Reading a binding site on GldM, one substitution at a time

An arginine-rich loop ending in a proline is the most distinctive feature of this site, and its central arginine is the residue to keep in view. The target is the GldM C-terminal domain-containing protein from Hymenobacter, part of a family tied to bacterial gliding motility; the chain shown may be one domain of it. The loop offers positive charge, exposed backbone and then a greasy stretch of valine, leucine and proline. Beside it lie a tyrosine on a helix and strands carrying isoleucine, tyrosine and two glutamates.

Target sequence: MKKLLLPLALLSTEWASAQTACPVPQLKVFHNEQEISATGSPMVPTVTLKLTNDPACATPVSYQIKKAEMALIRGRRPVLPARLIQGSEVDMTSFAKYAQPGDRIYIEVLDMVATTAGSQAKPYQMVPEQNIHLNWVLTK

The binder is a nanobody, a single antibody domain that reaches its target mainly through three loops, CDR1 to CDR3. Residues are numbered sequentially along each chain.

Starting binder: EVQLVESGGGLVQAGGSLRLSCAASGSTFSKDTVGWYRQAPGKQRVVVASIDDEGDTIYSNSVKGRFTISRDNAKNTVYLQMNSLKPEDTAVYYCWLARRILTDYWGQGTQVTVSS

In silico complex, binder last:
Amino acid sequence: MKKLLLPLALLSTEWASAQTACPVPQLKVFHNEQEISATGSPMVPTVTLKLTNDPACATPVSYQIKKAEMALIRGRRPVLPARLIQGSEVDMTSFAKYAQPGDRIYIEVLDMVATTAGSQAKPYQMVPEQNIHLNWVLTK
Amino acid sequence: EVQLVESGGGLVQAGGSLRLSCAASGSTFSKDTVGWYRQAPGKQRVVVASIDDEGDTIYSNSVKGRFTISRDNAKNTVYLQMNSLKPEDTAVYYCWLARRILTDYWGQGTQVTVSS
Repeated sequence: MKKLLLPLALLSTEWASAQTACPVPQLKVFHNEQEISATGSPMVPTVTLKLTNDPACATPVSYQIKKAEMALIRGRRPVLPARLIQGSEVDMTSFAKYAQPGDRIYIEVLDMVATTAGSQAKPYQMVPEQNIHLNWVLTK
Repeated sequence: EVQLVESGGGLVQAGGSLRLSCAASGSTFSKDTVGWYRQAPGKQRVVVASIDDEGDTIYSNSVKGRFTISRDNAKNTVYLQMNSLKPEDTAVYYCWLARRILTDYWGQGTQVTVSS
């Protein structure tokens, strides 16, 4: 992952306003159709990643994750290689074997499509400095 | 960019020992998590052991008590001491390094073959 330092142009990213009328969607994690708490939840054997509209969104947009990355983090460092996720369904077994309470699962969306009412799905332009991500803190 | 070069693989009889080495290029090795993965024929690449910048280790259950991971930060090198080798340890062993959360580097692999 490469992060670009952009100059202080505080007024706009033309991509965000041109793609949809909504703020960037929120990444959430579900197990068996129930959202789990990212601020503290135990490891589970499977999760579903979902993108939900920002509450300020006036027009419903449907989002579909195409690719994501996931890492198991202890302290400030990864414990294992990052995992590339195709789609939104994730088998957590490889991380579950080594995870400990206090670890976190870092998840970042790499590629997604958006569908507004009456339109076909089209790629969502990712803004480099406004990535869609989640830190899920693991408990017992 | 980081380059990883493994050495120390080979053919050994069951019950024997080998020591794998992996040399990393670059200047910040001491802050990286480094480790070893292996891939047996027809199987997925799986973790063997890792060691982070604070010295905390992870071992798969199949190698605990037999394998020891260590690092020498002065030489930018991670080691895997493999004792009491079994035929099921036969695999290509890959060195792995994580410098940042989503940036991983892999070596080319070294073959370990354990004959019965």

The poses are modelled, and the binding outcomes only reflect how good each predicted interface looks; no experiment stands behind either.

In the starting model, the binder's Asp53 forms a salt bridge with the target's Arg77, while Val47, Ile58 and Trp96 cover the greasy stretch around Val79, Leu80 and Tyr98. Each round below changes the template, meaning the best design so far.

Round 1. What happens with asparagine in place of Ile58? This CDR2 residue of the binder packs against the target's Val79 and Tyr98.
Prediction: computed binding goes down by a large margin, and the template stays. The model no longer settles on a reliable placement for the binder. A likely reason is polarity: asparagine is a poor match for a greasy patch that isoleucine fills well.

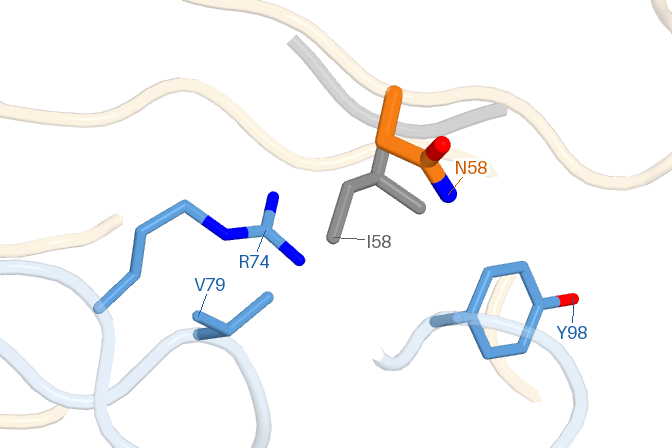
Close-up of asparagine in place of Ile58, laid onto the earlier design's pose, with the target's Arg74, Val79 and Tyr98; the old side chain is gray, the new one orange and the target's residues blue. These views use one predicted model apiece and draw its polar contacts as dashes; the text counts only contacts that most of the models share.

Round 2. What do three substitutions do together: serine in place of Thr33, phenylalanine in place of Ile58 and valine in place of Ile101? In the binder, Thr33 hydrogen-bonds through its side chain to the backbone of the target's Pro78, Ile58 packs on Val79 and Tyr98, and Ile101 in CDR3 packs on Ile73 and Tyr106.
Prediction: computed binding goes down, again by a large margin, so the template is unchanged. No trustworthy pose comes out, so there are no new contacts to read. The three changes arrive together, and this round cannot say which one does the harm.

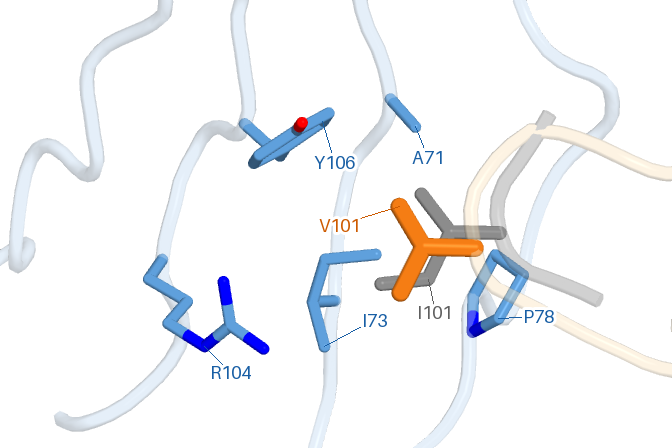
Close-up of valine in place of Ile101, with the target's Ala71, Ile73, Pro78, Arg104 and Tyr106.

Round 3. Can the binder take tryptophan in place of Ala98? This small CDR3 residue rests against the target's Pro78.
Prediction: it seems not, as computed binding goes down steeply and the template is kept. The binder's placement becomes uncertain. Size is the probable cause: tryptophan is far bulkier than alanine, and the space beside Pro78 may not admit it.

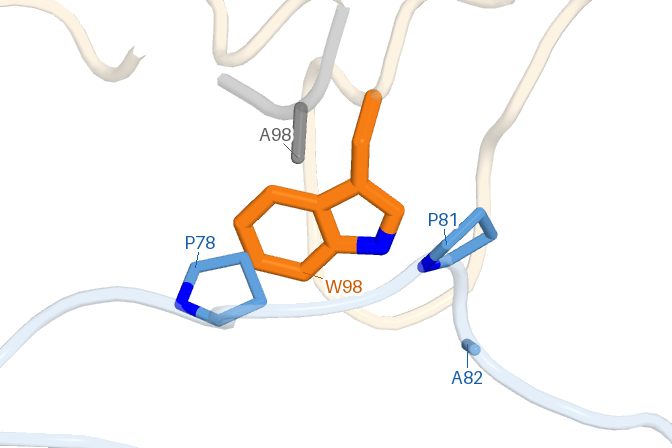
Close-up of tryptophan in place of Ala98, with the target's Pro78, Pro81 and Ala82.

Round 4. What follows from glycine in place of Arg100? The arginine, in the binder's CDR3, makes only marginal contact with the target's Pro78.
Prediction: computed binding goes up, and this version becomes the template. Glycine's contact with Pro78 is just as marginal, so the contacts do not explain the gain. One possibility is charge, since the substitution removes a positive side chain from the neighborhood of an arginine-rich loop.

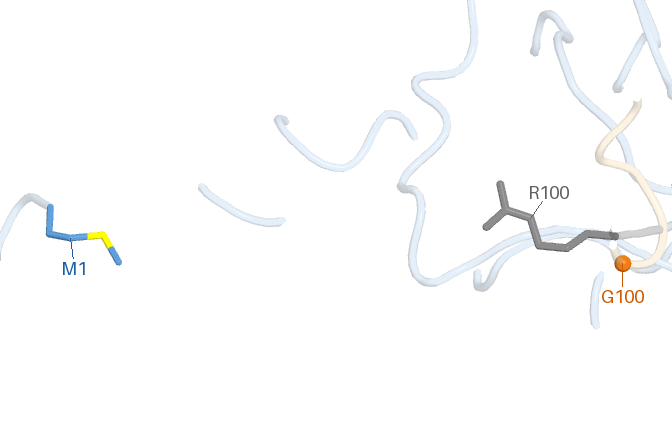
Close-up of glycine in place of Arg100, with the target's Met1.

Round 5. Does it matter if asparagine stands in place of Asp104? The aspartate, near the end of the binder's CDR3, packs on the target's Pro81, and its side chain hydrogen-bonds to the backbone of Ala82.
Prediction: it matters a great deal. Computed binding goes up by a large margin, and the asparagine version is the new template. The hydrogen bond remains, and Asn104 now packs on Ala82 as well as Pro81. Plausibly, a neutral side chain sits more comfortably than a charged one against these two nonpolar residues.

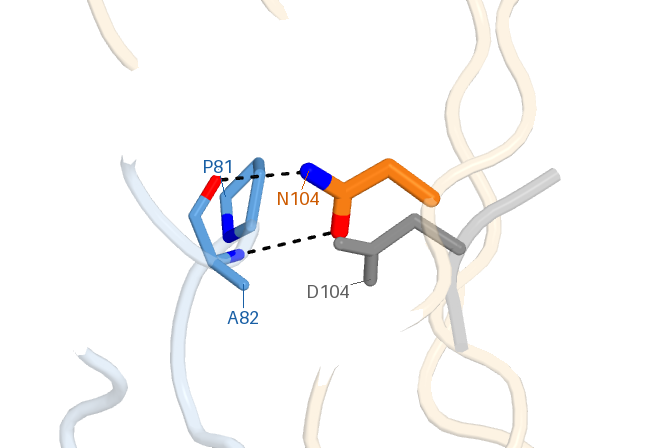
Close-up of asparagine in place of Asp104, with the target's Pro81 and Ala82.

Round 6. How does the binder respond to tryptophan in place of Lys31? This CDR1 residue uses its own backbone, not its side chain, to hydrogen-bond to the target's Arg77.
Prediction: computed binding holds about level, and the template stays as it was. Trp31 makes the same backbone hydrogen bond. That probably explains the indifference, because the contact does not depend on which side chain is present.

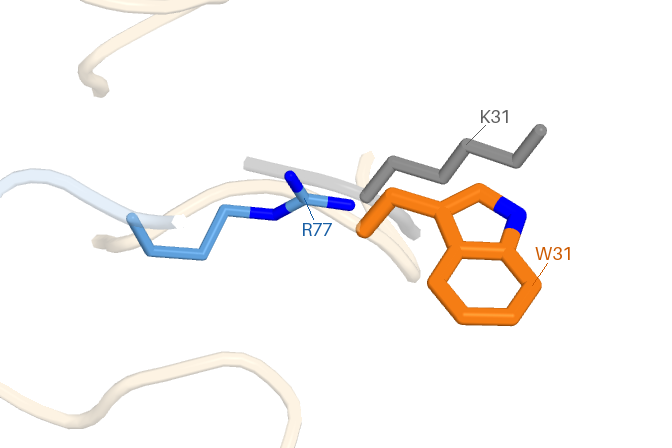
Close-up of tryptophan in place of Lys31, with the target's Arg77.

Round 7. What comes of threonine in place of Ile58, glutamine in place of Gly100 and isoleucine in place of Asn104, all at once? In the template, the binder's Ile58 packs on the target's Val79, Leu80 and Tyr98, Gly100 grazes Pro78, and Asn104 packs on Pro81 and Ala82 while hydrogen-bonding to the backbone of Ala82.
Prediction: computed binding goes down, and the template is retained. Thr58 keeps only Tyr98, Gln100 still grazes Pro78, and Ile104 keeps Pro81 but loses both contacts with Ala82. The lost contacts at 58 and 104 fit the fall, though their shares cannot be separated.

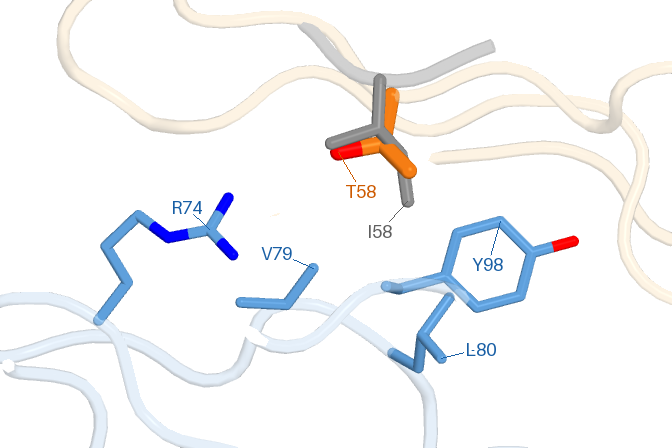
Close-up of threonine in place of Ile58, with the target's Arg74, Val79, Leu80 and Tyr98.

Round 8. What if valine replaces Thr33, tryptophan replaces Asp53 and tyrosine replaces Ile58? The binder's Thr33 hydrogen-bonds to the backbone of the target's Pro78, Asp53 packs on Arg77 and forms a salt bridge with it, and Ile58 covers Val79, Leu80 and Tyr98.
Prediction: computed binding goes down sharply; the template does not change. The model loses its firm placement of the binder. Valine cannot replace the side-chain hydrogen bond, and tryptophan cannot replace the salt bridge, so either loss may contribute, but the round does not isolate them.

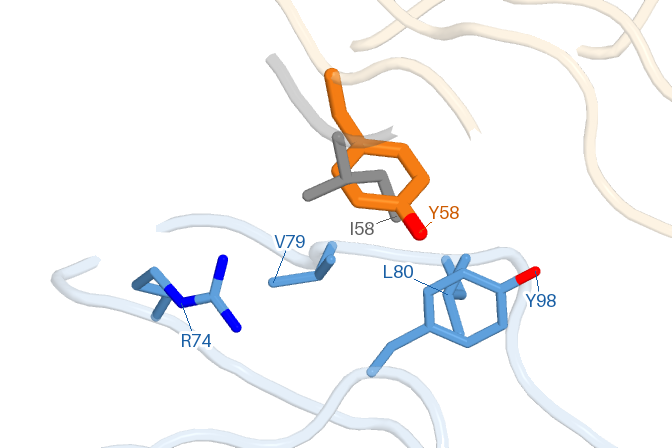
Close-up of tyrosine in place of Ile58, with the target's Arg74, Val79, Leu80 and Tyr98.

Round 9. Two target glutamates lie near the binder's Leu102, so is lysine in place of Leu102 an improvement? The leucine, in CDR3, packs on the target's Glu69, Ala82, Tyr106 and Glu108.
Prediction: computed binding goes down, and the template keeps its leucine. Lys102 does form a salt bridge with Glu108 and still packs on Glu69, but its contacts with Ala82 and Tyr106 are gone. The nonpolar packing apparently counts for more here than the added charge pair.

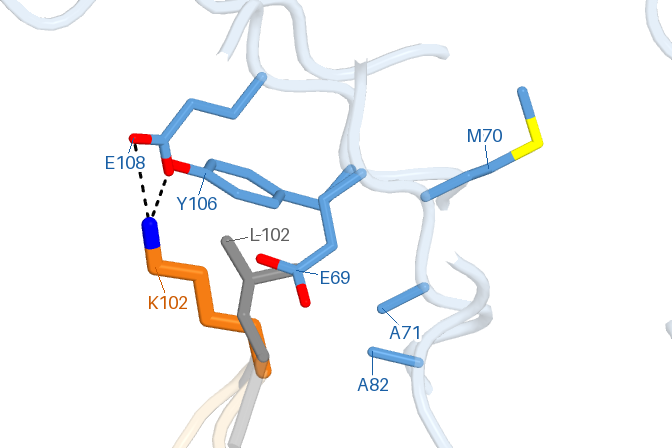
Close-up of lysine in place of Leu102, with the target's Glu69, Met70, Ala71, Ala82, Tyr106 and Glu108.

Round 10. Is the hydroxyl of the binder's Tyr59 needed, or will phenylalanine in place of Tyr59 do? This CDR2 residue has only a faint contact with the target's Tyr98.
Prediction: computed binding is essentially unchanged, and the template stands. Phe59 has the same faint contact. With so little resting on this side chain, losing its hydroxyl would be expected to cost little.

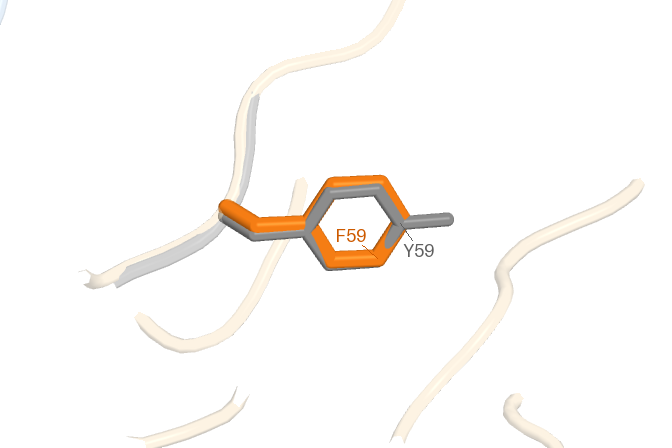
Close-up of phenylalanine in place of Tyr59, with no target residue close enough to be drawn.

Round 11. What do serine in place of Thr33, threonine in place of Asp52 and tyrosine in place of Asp56 do as a set? The binder's Thr33 hydrogen-bonds to the backbone of the target's Pro78; Asp52 and Asp56, both in CDR2, have no lasting contact with the target.
Prediction: computed binding goes up, and the triple variant becomes the template. Ser33 keeps the hydrogen bond and also packs on Pro78, Thr52 packs on Arg77 and Val79, and Tyr56 packs on Arg74. Nearby, the binder's Glu54 now packs on Arg76, forms a salt bridge with it and hydrogen-bonds to its backbone, while Asp53 gives up its salt bridge with Arg77. The wider contact with the loop may account for the gain, but it belongs to the set and not to any one member.

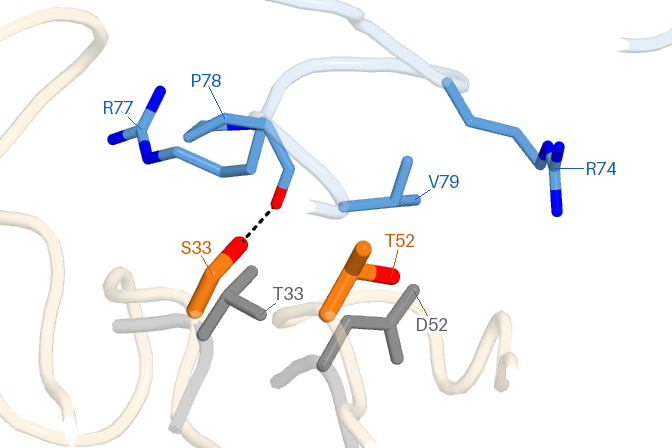
Close-up of serine in place of Thr33 and threonine in place of Asp52, with the target's Arg74, Arg77, Pro78 and Val79.

Round 12. Can serine stand in place of Asn104? The asparagine packs on the target's Pro81, and its side chain hydrogen-bonds to the backbone of Ala82.
Prediction: computed binding stays about where it was, so the template carries on with asparagine. Ser104 makes only slight contact with Pro81 and Ala82, and the hydrogen bond is gone. Those losses would suggest a decline, so the contacts leave the level result unexplained.

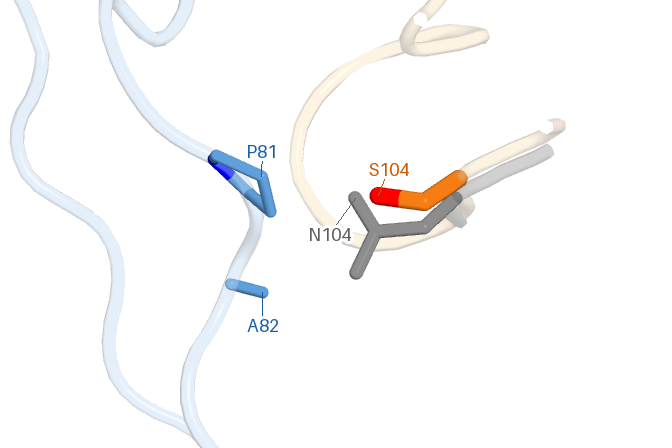
Close-up of serine in place of Asn104, with the target's Pro81 and Ala82.

Round 13. What does isoleucine in place of Ser33 do? The binder's serine packs on the target's Pro78 and hydrogen-bonds to its backbone.
Prediction: computed binding goes down a long way, and the template holds on to serine. The pose is no longer dependable. Isoleucine is bulkier and its side chain cannot hydrogen-bond, which likely makes it a poor fit against this stretch of backbone.

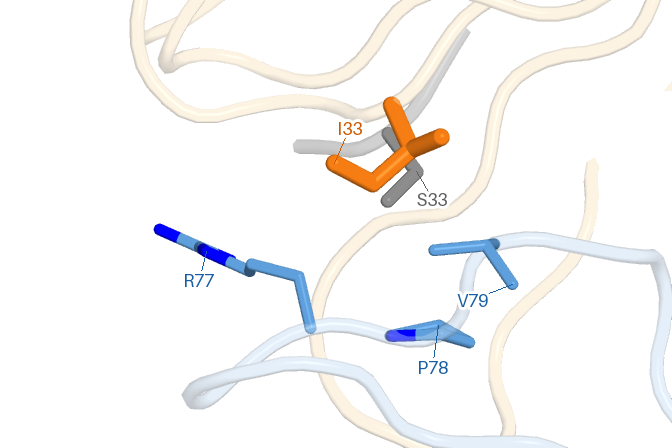
Close-up of isoleucine in place of Ser33, with the target's Arg77, Pro78 and Val79.

Round 14. How much depends on the greasy side chain at 101, if threonine takes the place of Ile101? The binder's isoleucine packs on the target's Ile73 and Tyr106.
Prediction: very little, it appears. Computed binding is roughly the same, and the template is not replaced. Thr101 still packs on Tyr106 but loses Ile73, and Ser33 no longer packs on Pro78. Why these losses carry no visible cost is not clear from the contacts.

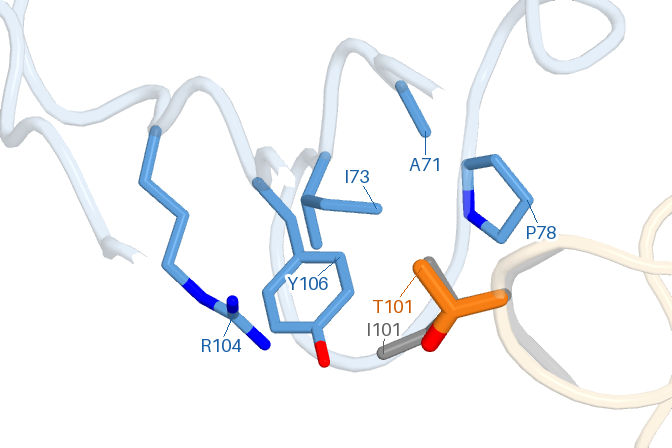
Close-up of threonine in place of Ile101, with the target's Ala71, Ile73, Pro78, Arg104 and Tyr106.

Round 15. What happens when aspartate replaces Tyr56, valine replaces Ile101 and serine replaces Asn104? In the binder, Tyr56 packs on the target's Arg74, Ile101 on Ile73 and Tyr106, and Asn104 on Pro81, with a hydrogen bond to the backbone of Ala82.
Prediction: computed binding goes down, and the template remains in place. Asp56 still packs on Arg74, and Val101 keeps both of its partners, while Ser104 has only slight contact. Ala98 gains packing on Pro78, but Ser33 loses its own, and Glu54 loses both its packing on Arg76 and its hydrogen bond there. The weaker hold on the loop may explain the fall; which substitution causes it stays open.

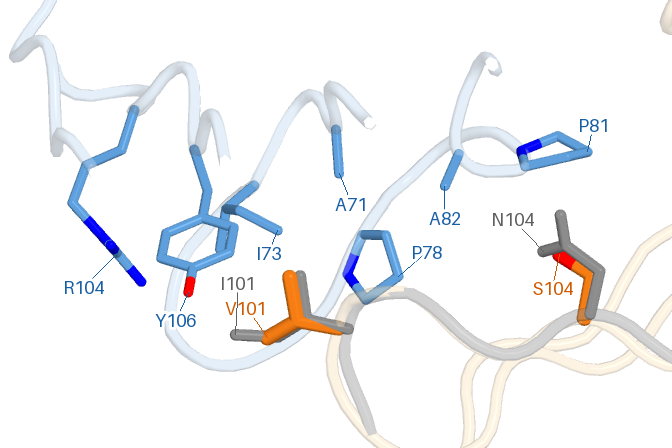
Close-up of valine in place of Ile101 and serine in place of Asn104, with the target's Ala71, Ile73, Pro78, Pro81, Ala82, Arg104 and Tyr106.

Round 16. What is the effect of arginine in place of Ser33, threonine in place of Asp53 and leucine in place of Ile101? The binder's Ser33 packs on the target's Pro78 and hydrogen-bonds to its backbone, Asp53 now has a salt bridge with Arg76 and packs on Arg77, and Ile101 packs on Ile73 and Tyr106.
Prediction: computed binding goes down heavily, leaving the template untouched. No dependable pose emerges. Adding a positive charge and removing a negative one beside an arginine-rich loop is a reasonable suspect, but the three changes are not separated.

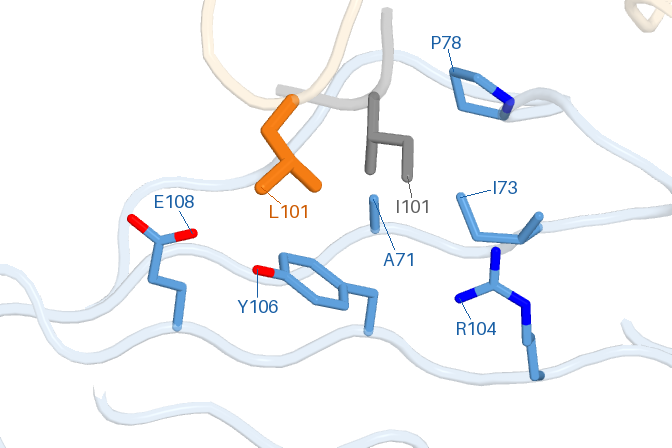
Close-up of leucine in place of Ile101, laid onto the earlier design's pose, with the target's Ala71, Ile73, Pro78, Arg104, Tyr106 and Glu108.

Round 17. Would aspartate in place of Thr52 suit a loop so rich in arginine? The binder's threonine packs on the target's Arg77 and Val79.
Prediction: computed binding goes down by a large margin, and the template keeps threonine. Asp52 finds no stable contact, Ser33 stops packing on Pro78, and Glu54 loses its packing on Arg76 and its hydrogen bond to the backbone there. Negative charge alone does not seem to make up for the lost packing.

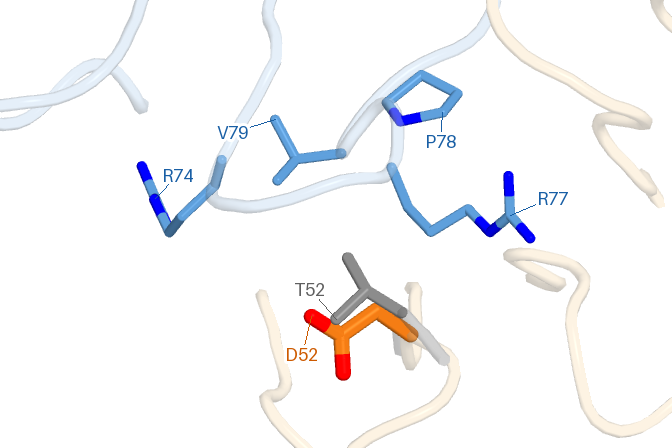
Close-up of aspartate in place of Thr52, with the target's Arg74, Arg77, Pro78 and Val79.

Round 18. What do arginine in place of Lys31, phenylalanine in place of Tyr59 and phenylalanine in place of Gly100 do together? The binder's Lys31 hydrogen-bonds to the target's Arg77 through its own backbone, Tyr59 scarcely reaches Tyr98, and Gly100 scarcely reaches Arg77 and Pro78.
Prediction: computed binding stays level, and the template is unaltered. All three positions keep the contacts they had. This fits side chains that carry little of the interface, although offsetting effects cannot be excluded.

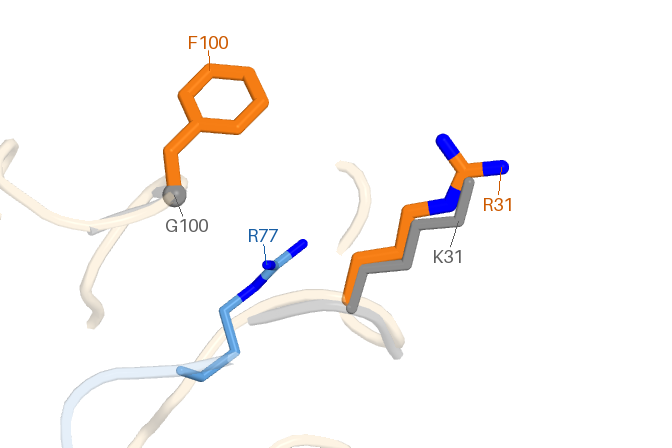
Close-up of arginine in place of Lys31 and phenylalanine in place of Gly100, with the target's Arg77.

The overall best is therefore the template set in round 11. It carries Ser33, Thr52, Tyr56, Gly100 and Asn104, and its computed binding is far above that of the starting binder.

Final binder: EVQLVESGGGLVQAGGSLRLSCAASGSTFSKDSVGWYRQAPGKQRVVVASITDEGYTIYSNSVKGRFTISRDNAKNTVYLQMNSLKPEDTAVYYCWLARGILTNYWGQGTQVTVSS

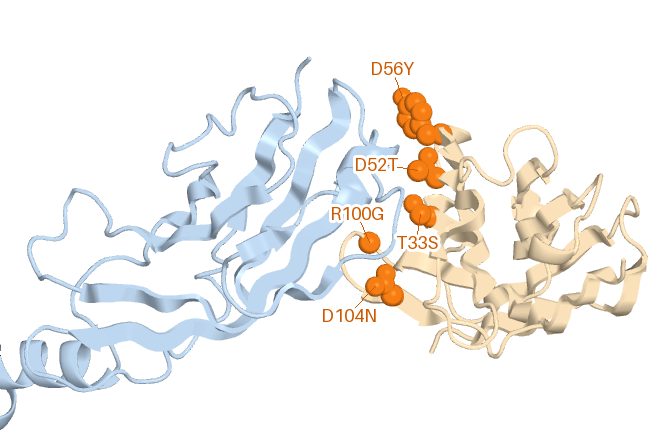
The whole final complex, with the target in pale blue, the binder in pale orange and the side chains that differ from the start as orange spheres.

What does this target want from a binder? The predictions favor a greasy center. Ile58 belongs over the target's Val79, Leu80 and Tyr98: asparagine alone is very costly there, and phenylalanine, threonine and tyrosine appear only in groups that lose. Trp96, with Tyr37, Val47 and Trp106 from the framework, covers the same stretch and the neighboring Pro81, though none of these four is tested. Leu102 is favored over lysine, even with glutamates close by.

Around the arginine loop, the predictions favor a small side chain with a hydroxyl at 33, where isoleucine alone fails badly, and threonine over aspartate at 52. Acids at 53 and 54 suit Arg76 and Arg77, but position 53 changes only in company and 54 never does. Tyr56 packs on Arg74, yet its own worth is unresolved.

In CDR3, a small residue is favored at 98, since tryptophan there is very costly. Glycine is preferred to arginine at 100. At 104, asparagine is much preferred to aspartate and serine does about as well, while isoleucine appears only in a losing group. Position 101 accepts threonine as readily as isoleucine. Positions 31 and 59 look tolerant and leave room for other needs.

What the predictions advise against is bulk beside Pro78, polar side chains over the greasy center, and the assumption that an added charge will pay for lost packing.